# Redesigning a nanobody against a nucleotidyltransferase domain

The target was a nucleotidyltransferase domain-containing protein from Bacillota.

Target sequence: MNYQNVITEEKIREAVNRIVEKTNPQKIIIFGSYAVDDFDKYSDLDLLIVKETDLPSHRRGRKILKELRGLKLPVDIVVYTPKEIKEWKEEKHSFISKILTEGKVIYDREEEEINTTMV

Starting nanobody, numbered sequentially along the chain: EVQLVESGGGLVQPGRSLTLSCAASGFGSSPLSEGWYRQAPGKQRELVALIRVSRTNYADSVKGRFTISRDNAKNSIYLQMNSLRPEDTALYYCAKKTLSLIQNKVTLSKYWGQGTQVTVSS

Predicted structure:
């Protein structure tokens, strides 16, 4: 199987559009191998979804993965609330701090609804 | 070489209509989003209308009066502006957000046109 052909720009775009449309998140952030110059051709696409939710942390990704059915996109979903992001972003070596430092924000609700892109 | 070219701005009386056009060229694939923004003198640039695949979003101040649309054959988006008001006076910009996957690295780009002036005055 040619792993490189499975993760494509079109599939990433479609995944983002479905997540935004169906779950109305605050942000979507790509992290891991696809956000940095540390290539691993067997890595899944890593997405952090910032979204208000009452679900326990281990169940949050499943709901979002259901919306990506049929896309054949190898993806790992991590979901944190805005409160959890605020709580952990100042912890120097936390998982969240690393994602916020190395990740790429591909969707930001506030940026698209209220203000222009920061130049 | 990518380009966004706006047209259709002008001076109109309150209550009248205008249609803005934005022609895109040189883009290799579908964007994440396309839209219209505006900037009035002394104010921050604000979103007017956004289209993502089949979904549209509008600023509250223009809902029911403005309509964004896309013509894929012409690679163009449009903004139909009805019932224009003096507060709609602004420089209107077309914008396009793209995602590229180059050597397994995601790169995001946002492109802007030069803007077209809309002035609504008695």

All structures and binding outcomes here came from computation, not experiment.

## CDR3 and the target's strands

The first mutant combined p.Val106Ala and p.Leu108Tyr. Binder Val106 had touched target Ile30 and Tyr34, sharing a backbone hydrogen bond with the latter, while Leu108 lay against target Ile106. Given these changes, the mutant was expected to bind far less well than the starting design, which remained the incumbent, or best design so far. It could not be placed reliably on the target, so no contacts explained the loss.

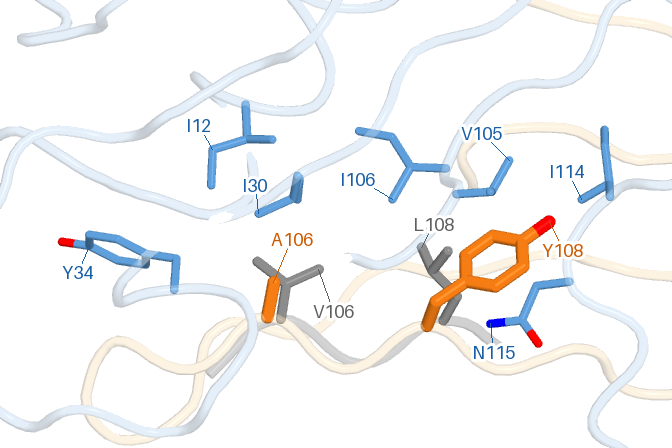
The changes p.Val106Ala and p.Leu108Tyr (old side chains gray, new orange) near target Ile30, Tyr34 and Ile106 (blue). Throughout, dashed lines are the polar contacts of just the one model drawn; some don't hold up in repeat predictions, and the text doesn't count them.

## CDR1, CDR2 and the target's helices

In p.Ser29Gly with p.Ser30Ala, Ser29 had grazed target Glu9 and Arg13, and the Ser30 backbone had hydrogen-bonded to that arginine. This mutant outperformed the incumbent in predicted binding and replaced it. Gly29 made no lasting contact, and Ala30 kept the backbone bond. Both hydroxyls seemed dispensable, but the contacts did not explain the gain.

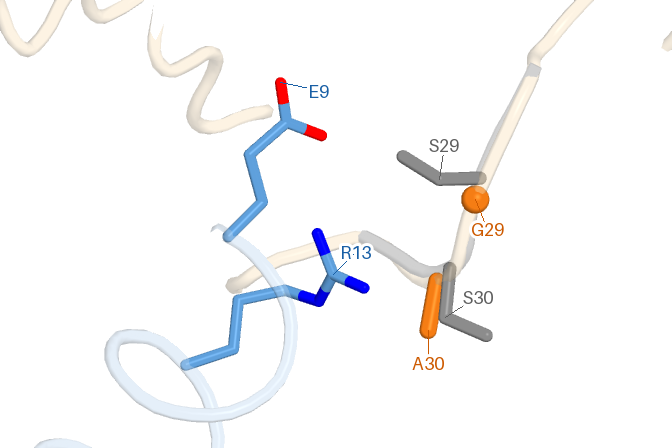
The changes p.Ser29Gly and p.Ser30Ala beside target Glu9 and Arg13.

Next came p.Ser33Tyr and p.Val53Asp. Ser33 had scarcely reached target Glu112, while Val53 rested on target Asn17. Introduced together, the changes improved predicted affinity and were carried forward. Tyr33 lay against target Glu111 and Glu112 and hydrogen-bonded to the former, which also gained a salt bridge with binder Lys97. Asp53 only brushed target Asn17. Tyrosine's reach and hydroxyl plausibly suited the acidic patch, though neither change was tested alone.

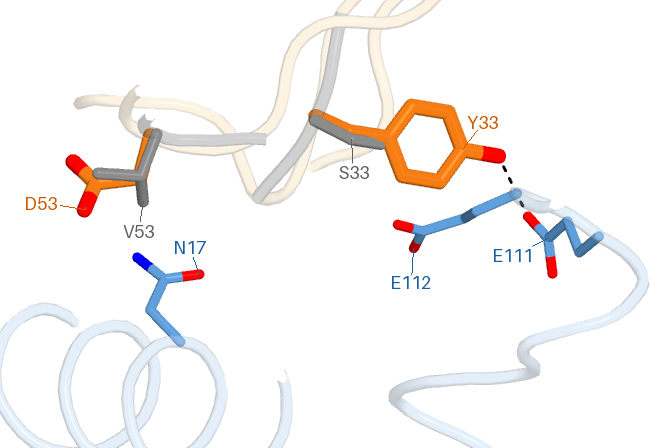
The changes p.Ser33Tyr and p.Val53Asp with target Asn17, Glu111 and Glu112.

## CDR2 and the middle of CDR3

Before p.Leu50Arg and p.Asn104Asp, Leu50 had contacted target Glu112, and Asn104 target Tyr34. The computed consequence was much weaker binding, and the incumbent stayed. Arg50 formed a salt bridge with target Glu112 and bonded to its backbone, Asp104 met target Lys41, and binder Tyr33 lost its packing against target Glu111. The new charges may have cost more in shed water than they repaid.

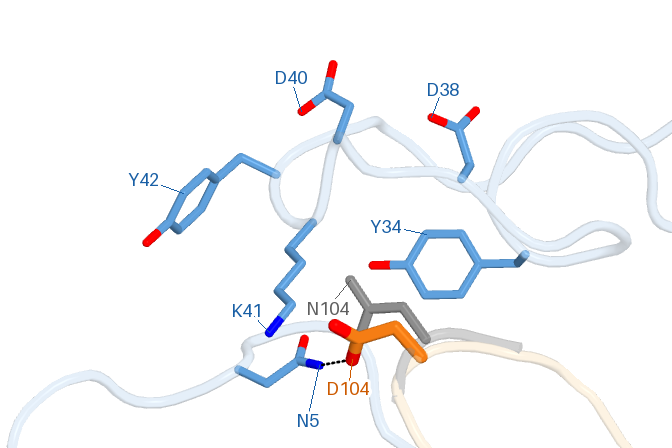
The change p.Asn104Asp near target Tyr34, Asp38, Asp40 and Lys41.

The pair p.Asn104Gly and p.Lys105Arg replaced the same asparagine and a lysine that had touched target Val36 and formed a salt bridge with target Asp37. With these in place, the modelled binder plausibly bound about as well, and the incumbent was retained. Arg105 preserved the bridge, while Gly104 only skimmed target Ser33 and Tyr34, suggesting that the asparagine had contributed little.

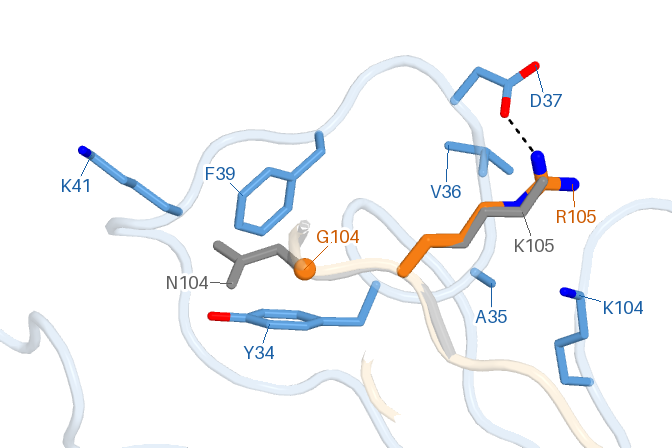
The changes p.Asn104Gly and p.Lys105Arg near target Tyr34, Val36 and Asp37.

For p.Leu99Ile and p.Leu101Ile, the original Leu99 had touched target Glu9, Ile12 and Ile106, and Leu101 target Ile7, Thr8, Glu9 and Tyr34. Given both changes, the mutant was expected roughly to equal the incumbent, which stayed. The isoleucines lost target Ile106 and Tyr34 but still covered the patch from Ile7 to Ile12, which apparently accepted either branching pattern.

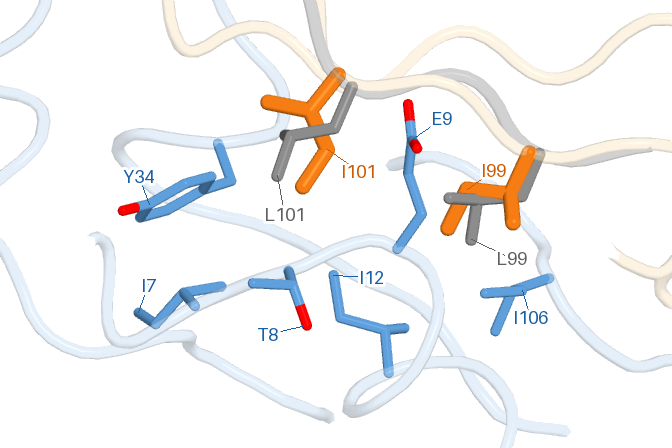
The changes p.Leu99Ile and p.Leu101Ile with target Ile7, Glu9, Ile12 and Tyr34.

The changes p.Asp53Ile and p.Ser100Ile replaced residues with only glancing contacts, to target Asn17 and Glu9 respectively. Predicted binding underperformed the incumbent by a wide margin, and both were dropped. Ile53 settled against target Asn17, while Ile100 still hardly met the target. Placing hydrophobic groups beside polar partners may have been costly.

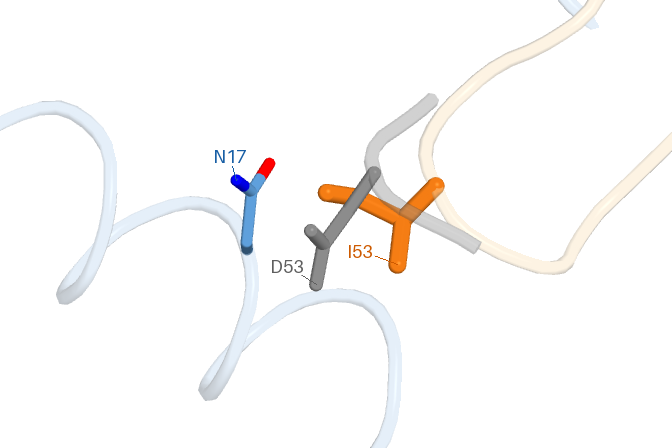
The change p.Asp53Ile beside target Asn17.

## Around target Arg13 and along CDR2

In p.Ala30Asp with p.Tyr58Ala, Ala30 had leaned on target Arg13 and Tyr58 had grazed target Ile114. Introduced into the binder, the pair left predicted affinity about the same and was not adopted. Asp30 touched target Arg13 and hydrogen-bonded to it through the backbone. No salt bridge appeared, perhaps explaining why the complementary charge brought no evident benefit. Ala58 remained peripheral.

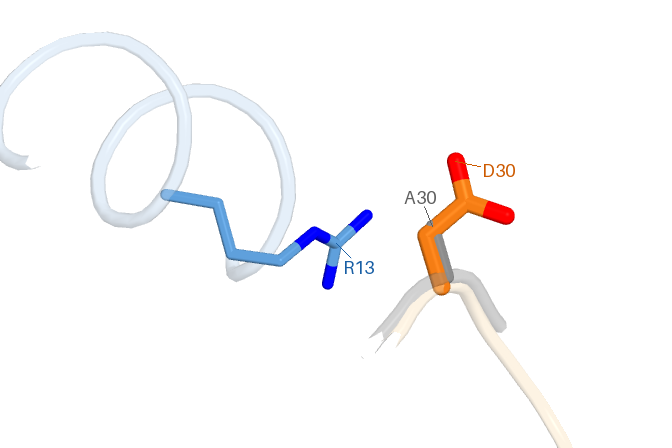
The change p.Ala30Asp beside target Arg13.

Then came p.Leu32Asp and p.Arg55Tyr. Leu32 had packed against target Arg13 and Ile106, whereas Arg55 lightly touched target Val20 and Glu21. The predicted result was far worse binding, leaving the incumbent in place. The nanobody sat differently, with Asp32 scarcely reaching target Arg13 and Tyr55 finding no stable partner. Losing the leucine's nonpolar packing may have unseated it, although the arginine could also have mattered.

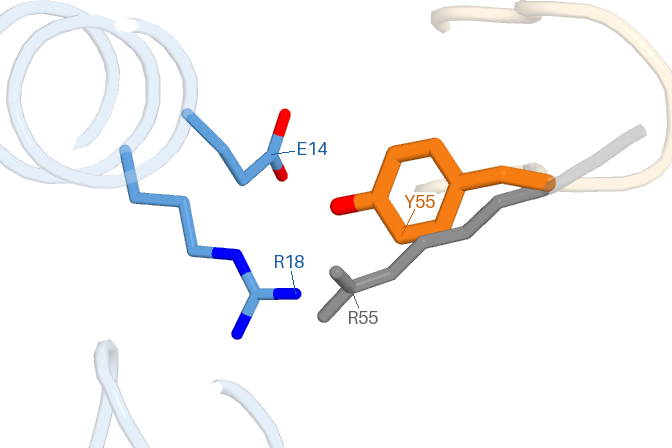
The change p.Arg55Tyr with target Glu14 and Arg18, the old binder overlaid on the new pose.

## CDR3 near target Tyr34 and Asp37

Another mutant paired p.Asp53Ile with p.Val106Leu. Asp53 had brushed target Asn17, while Val106 touched target Ile30 and bonded to the backbone of target Tyr34. With both in place, the binder plausibly bound worse, according to the prediction, and neither was kept. Ile53 again met target Asn17. Leu106 contacted target Ile30 and Tyr34, with backbone hydrogen bonds now to target Asp37 and Lys104. Binder Leu99, Asn104 and Lys105 each lost a contact while others gained some, leaving the cause unclear.

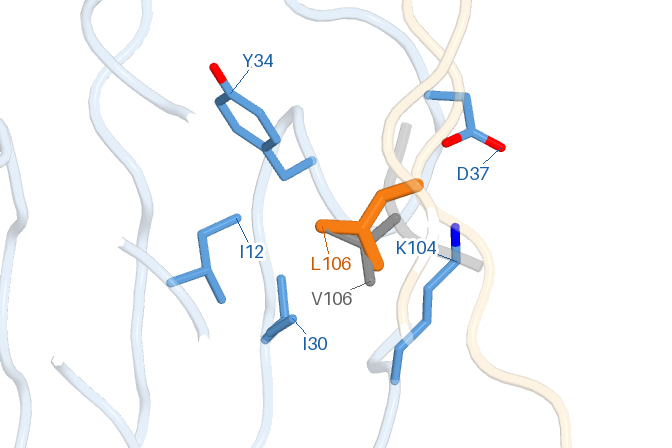
The change p.Val106Leu among target Ile30, Tyr34, Asp37 and Lys104.

Before p.Gln103Asn and p.Asn104Gly, Gln103 had skimmed target Phe39 and Asn104 had rested on target Tyr34. Given this pair, the mutant was expected roughly to match the incumbent, which stayed. Both new residues made only faint contacts, suggesting again that this stretch tolerated smaller neutral residues.

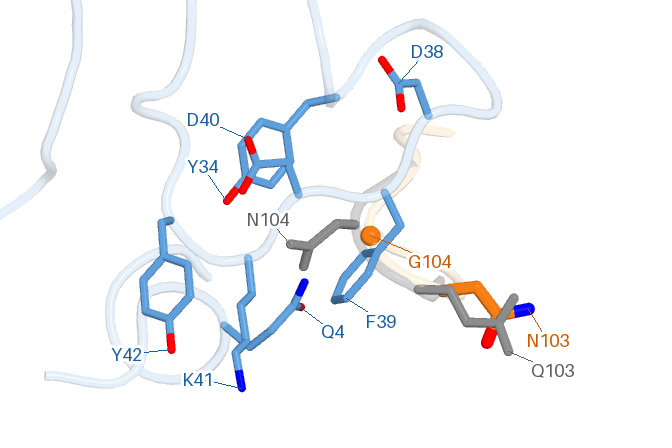
The changes p.Gln103Asn and p.Asn104Gly near target Tyr34 and Phe39.

The pair p.Tyr58Leu and p.Lys105Asn replaced the tyrosine near target Ile114 and the lysine bridging to target Asp37. Modelled binding paralleled the incumbent's, and the changes were set aside. Leu58 stayed marginal, while Asn105 hydrogen-bonded to target Asp37 and Lys104. Those bonds, plus relief of repulsion from the target lysine, may have offset the lost salt bridge.

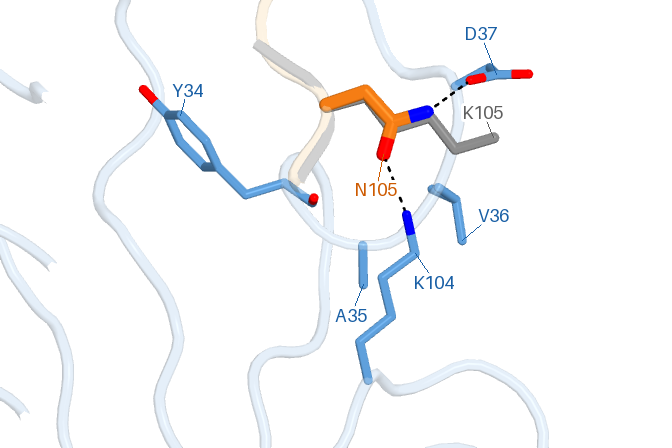
The change p.Lys105Asn with target Val36, Asp37 and Lys104.

Next, p.Ala30Val accompanied p.Val106Leu. Ala30 had touched target Arg13, and Val106 target Ile30 and the Tyr34 backbone. Introduced together, they improved predicted affinity, and this mutant became the incumbent. Val30 spread across target Glu9, Glu10 and Arg13, and binder Pro31 gained a backbone bond to that arginine. Leu106 repeated the contacts it had made alongside Ile53. Fuller packing probably helped, but the leucine's opposite outcomes in two pairings left its own contribution uncertain.

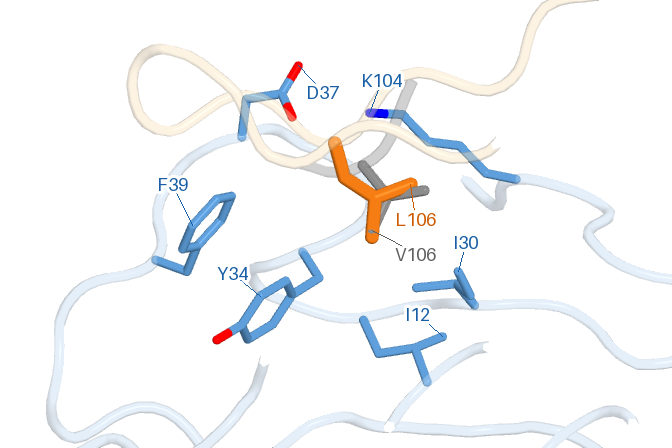
The change p.Val106Leu with target Ile30, Tyr34, Asp37, Phe39 and Lys104.

## Helix and strand contacts across the CDRs

In p.Val30Ala with p.Arg55Gly, Val30 had covered target Glu9, Glu10 and Arg13, and Arg55 had by now formed a salt bridge with target Glu113. The computed consequence was a large loss of binding, so the incumbent stood. Ala30 reached only target Arg13, binder Pro31 lost its bond, and Gly55 had no persistent contact. Reduced packing and the missing charge pair could both have contributed.

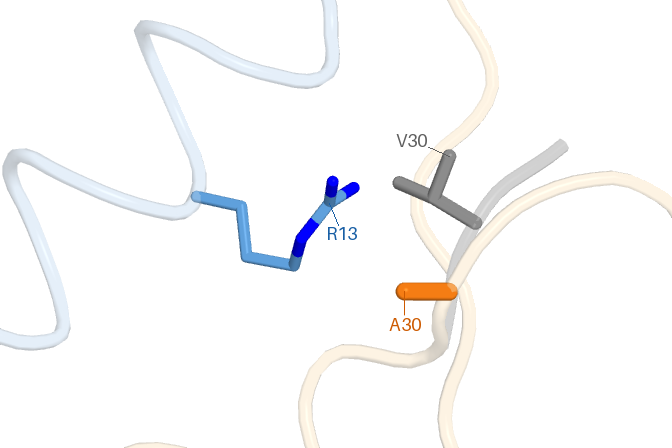
The change p.Val30Ala beside target Arg13, the old binder overlaid on the new pose.

Before p.Asp53Leu and p.Leu108Tyr, Asp53 had grazed target Asn17 and Leu108 had lain against target Lys104 and Ile106. With these in place, the modelled binder plausibly bound far worse, and both were discarded. Leu53 pressed against target Asn17. Tyr108 left target Ile106 for Val105, bonding to its backbone. Either change could have been responsible, since Tyr108 and a hydrophobic replacement for Asp53 had each appeared in earlier predicted losses.

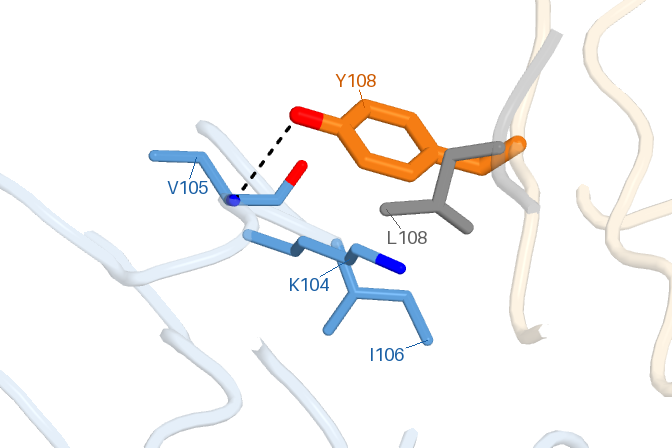
The change p.Leu108Tyr beside target Lys104, Val105 and Ile106.

## What this target wanted from a binder

The best design carried p.Ser29Gly, p.Ser30Val, p.Ser33Tyr, p.Val53Asp and p.Val106Leu. It had a confidently modelled interface and was predicted to bind far better than the start.

Final sequence: EVQLVESGGGLVQPGRSLTLSCAASGFGGVPLYEGWYRQAPGKQRELVALIRDSRTNYADSVKGRFTISRDNAKNSIYLQMNSLRPEDTALYYCAKKTLSLIQNKLTLSKYWGQGTQVTVSS

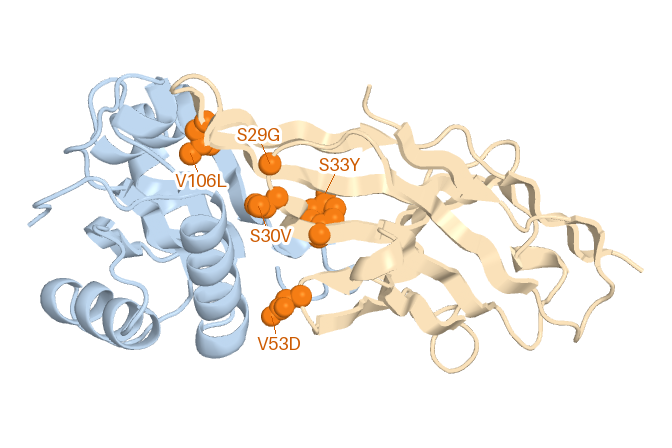
The final complex, with the target pale blue, the binder pale orange and side chains differing from the start as orange spheres.

The predictions favored aliphatic side chains across much of the interface: binder Val30 and Leu32 around target Arg13, leucine or isoleucine at 99 and 101 against target Glu9 and Ile12, leucine or valine at 106 against target Ile30, and Leu108 against target Ile106. At the target's acidic Glu111 to Glu113, they favored binder Tyr33 and the positive charges of Arg52, Arg55, Lys97 and Lys110, supported by packing from Leu47 and Leu50. Binder positions 58, 103 and 105 tolerated the substitutions tried, and 104 accepted glycine.

The predictions disfavored mutants that replaced Asp53 with a hydrophobic residue, put tyrosine at 108, removed Arg55, or introduced Asp32, Arg50, Ile100, Asp104 or Ala106. Because changes always came in pairs, these warnings applied to combinations, and no single residue could take all the blame.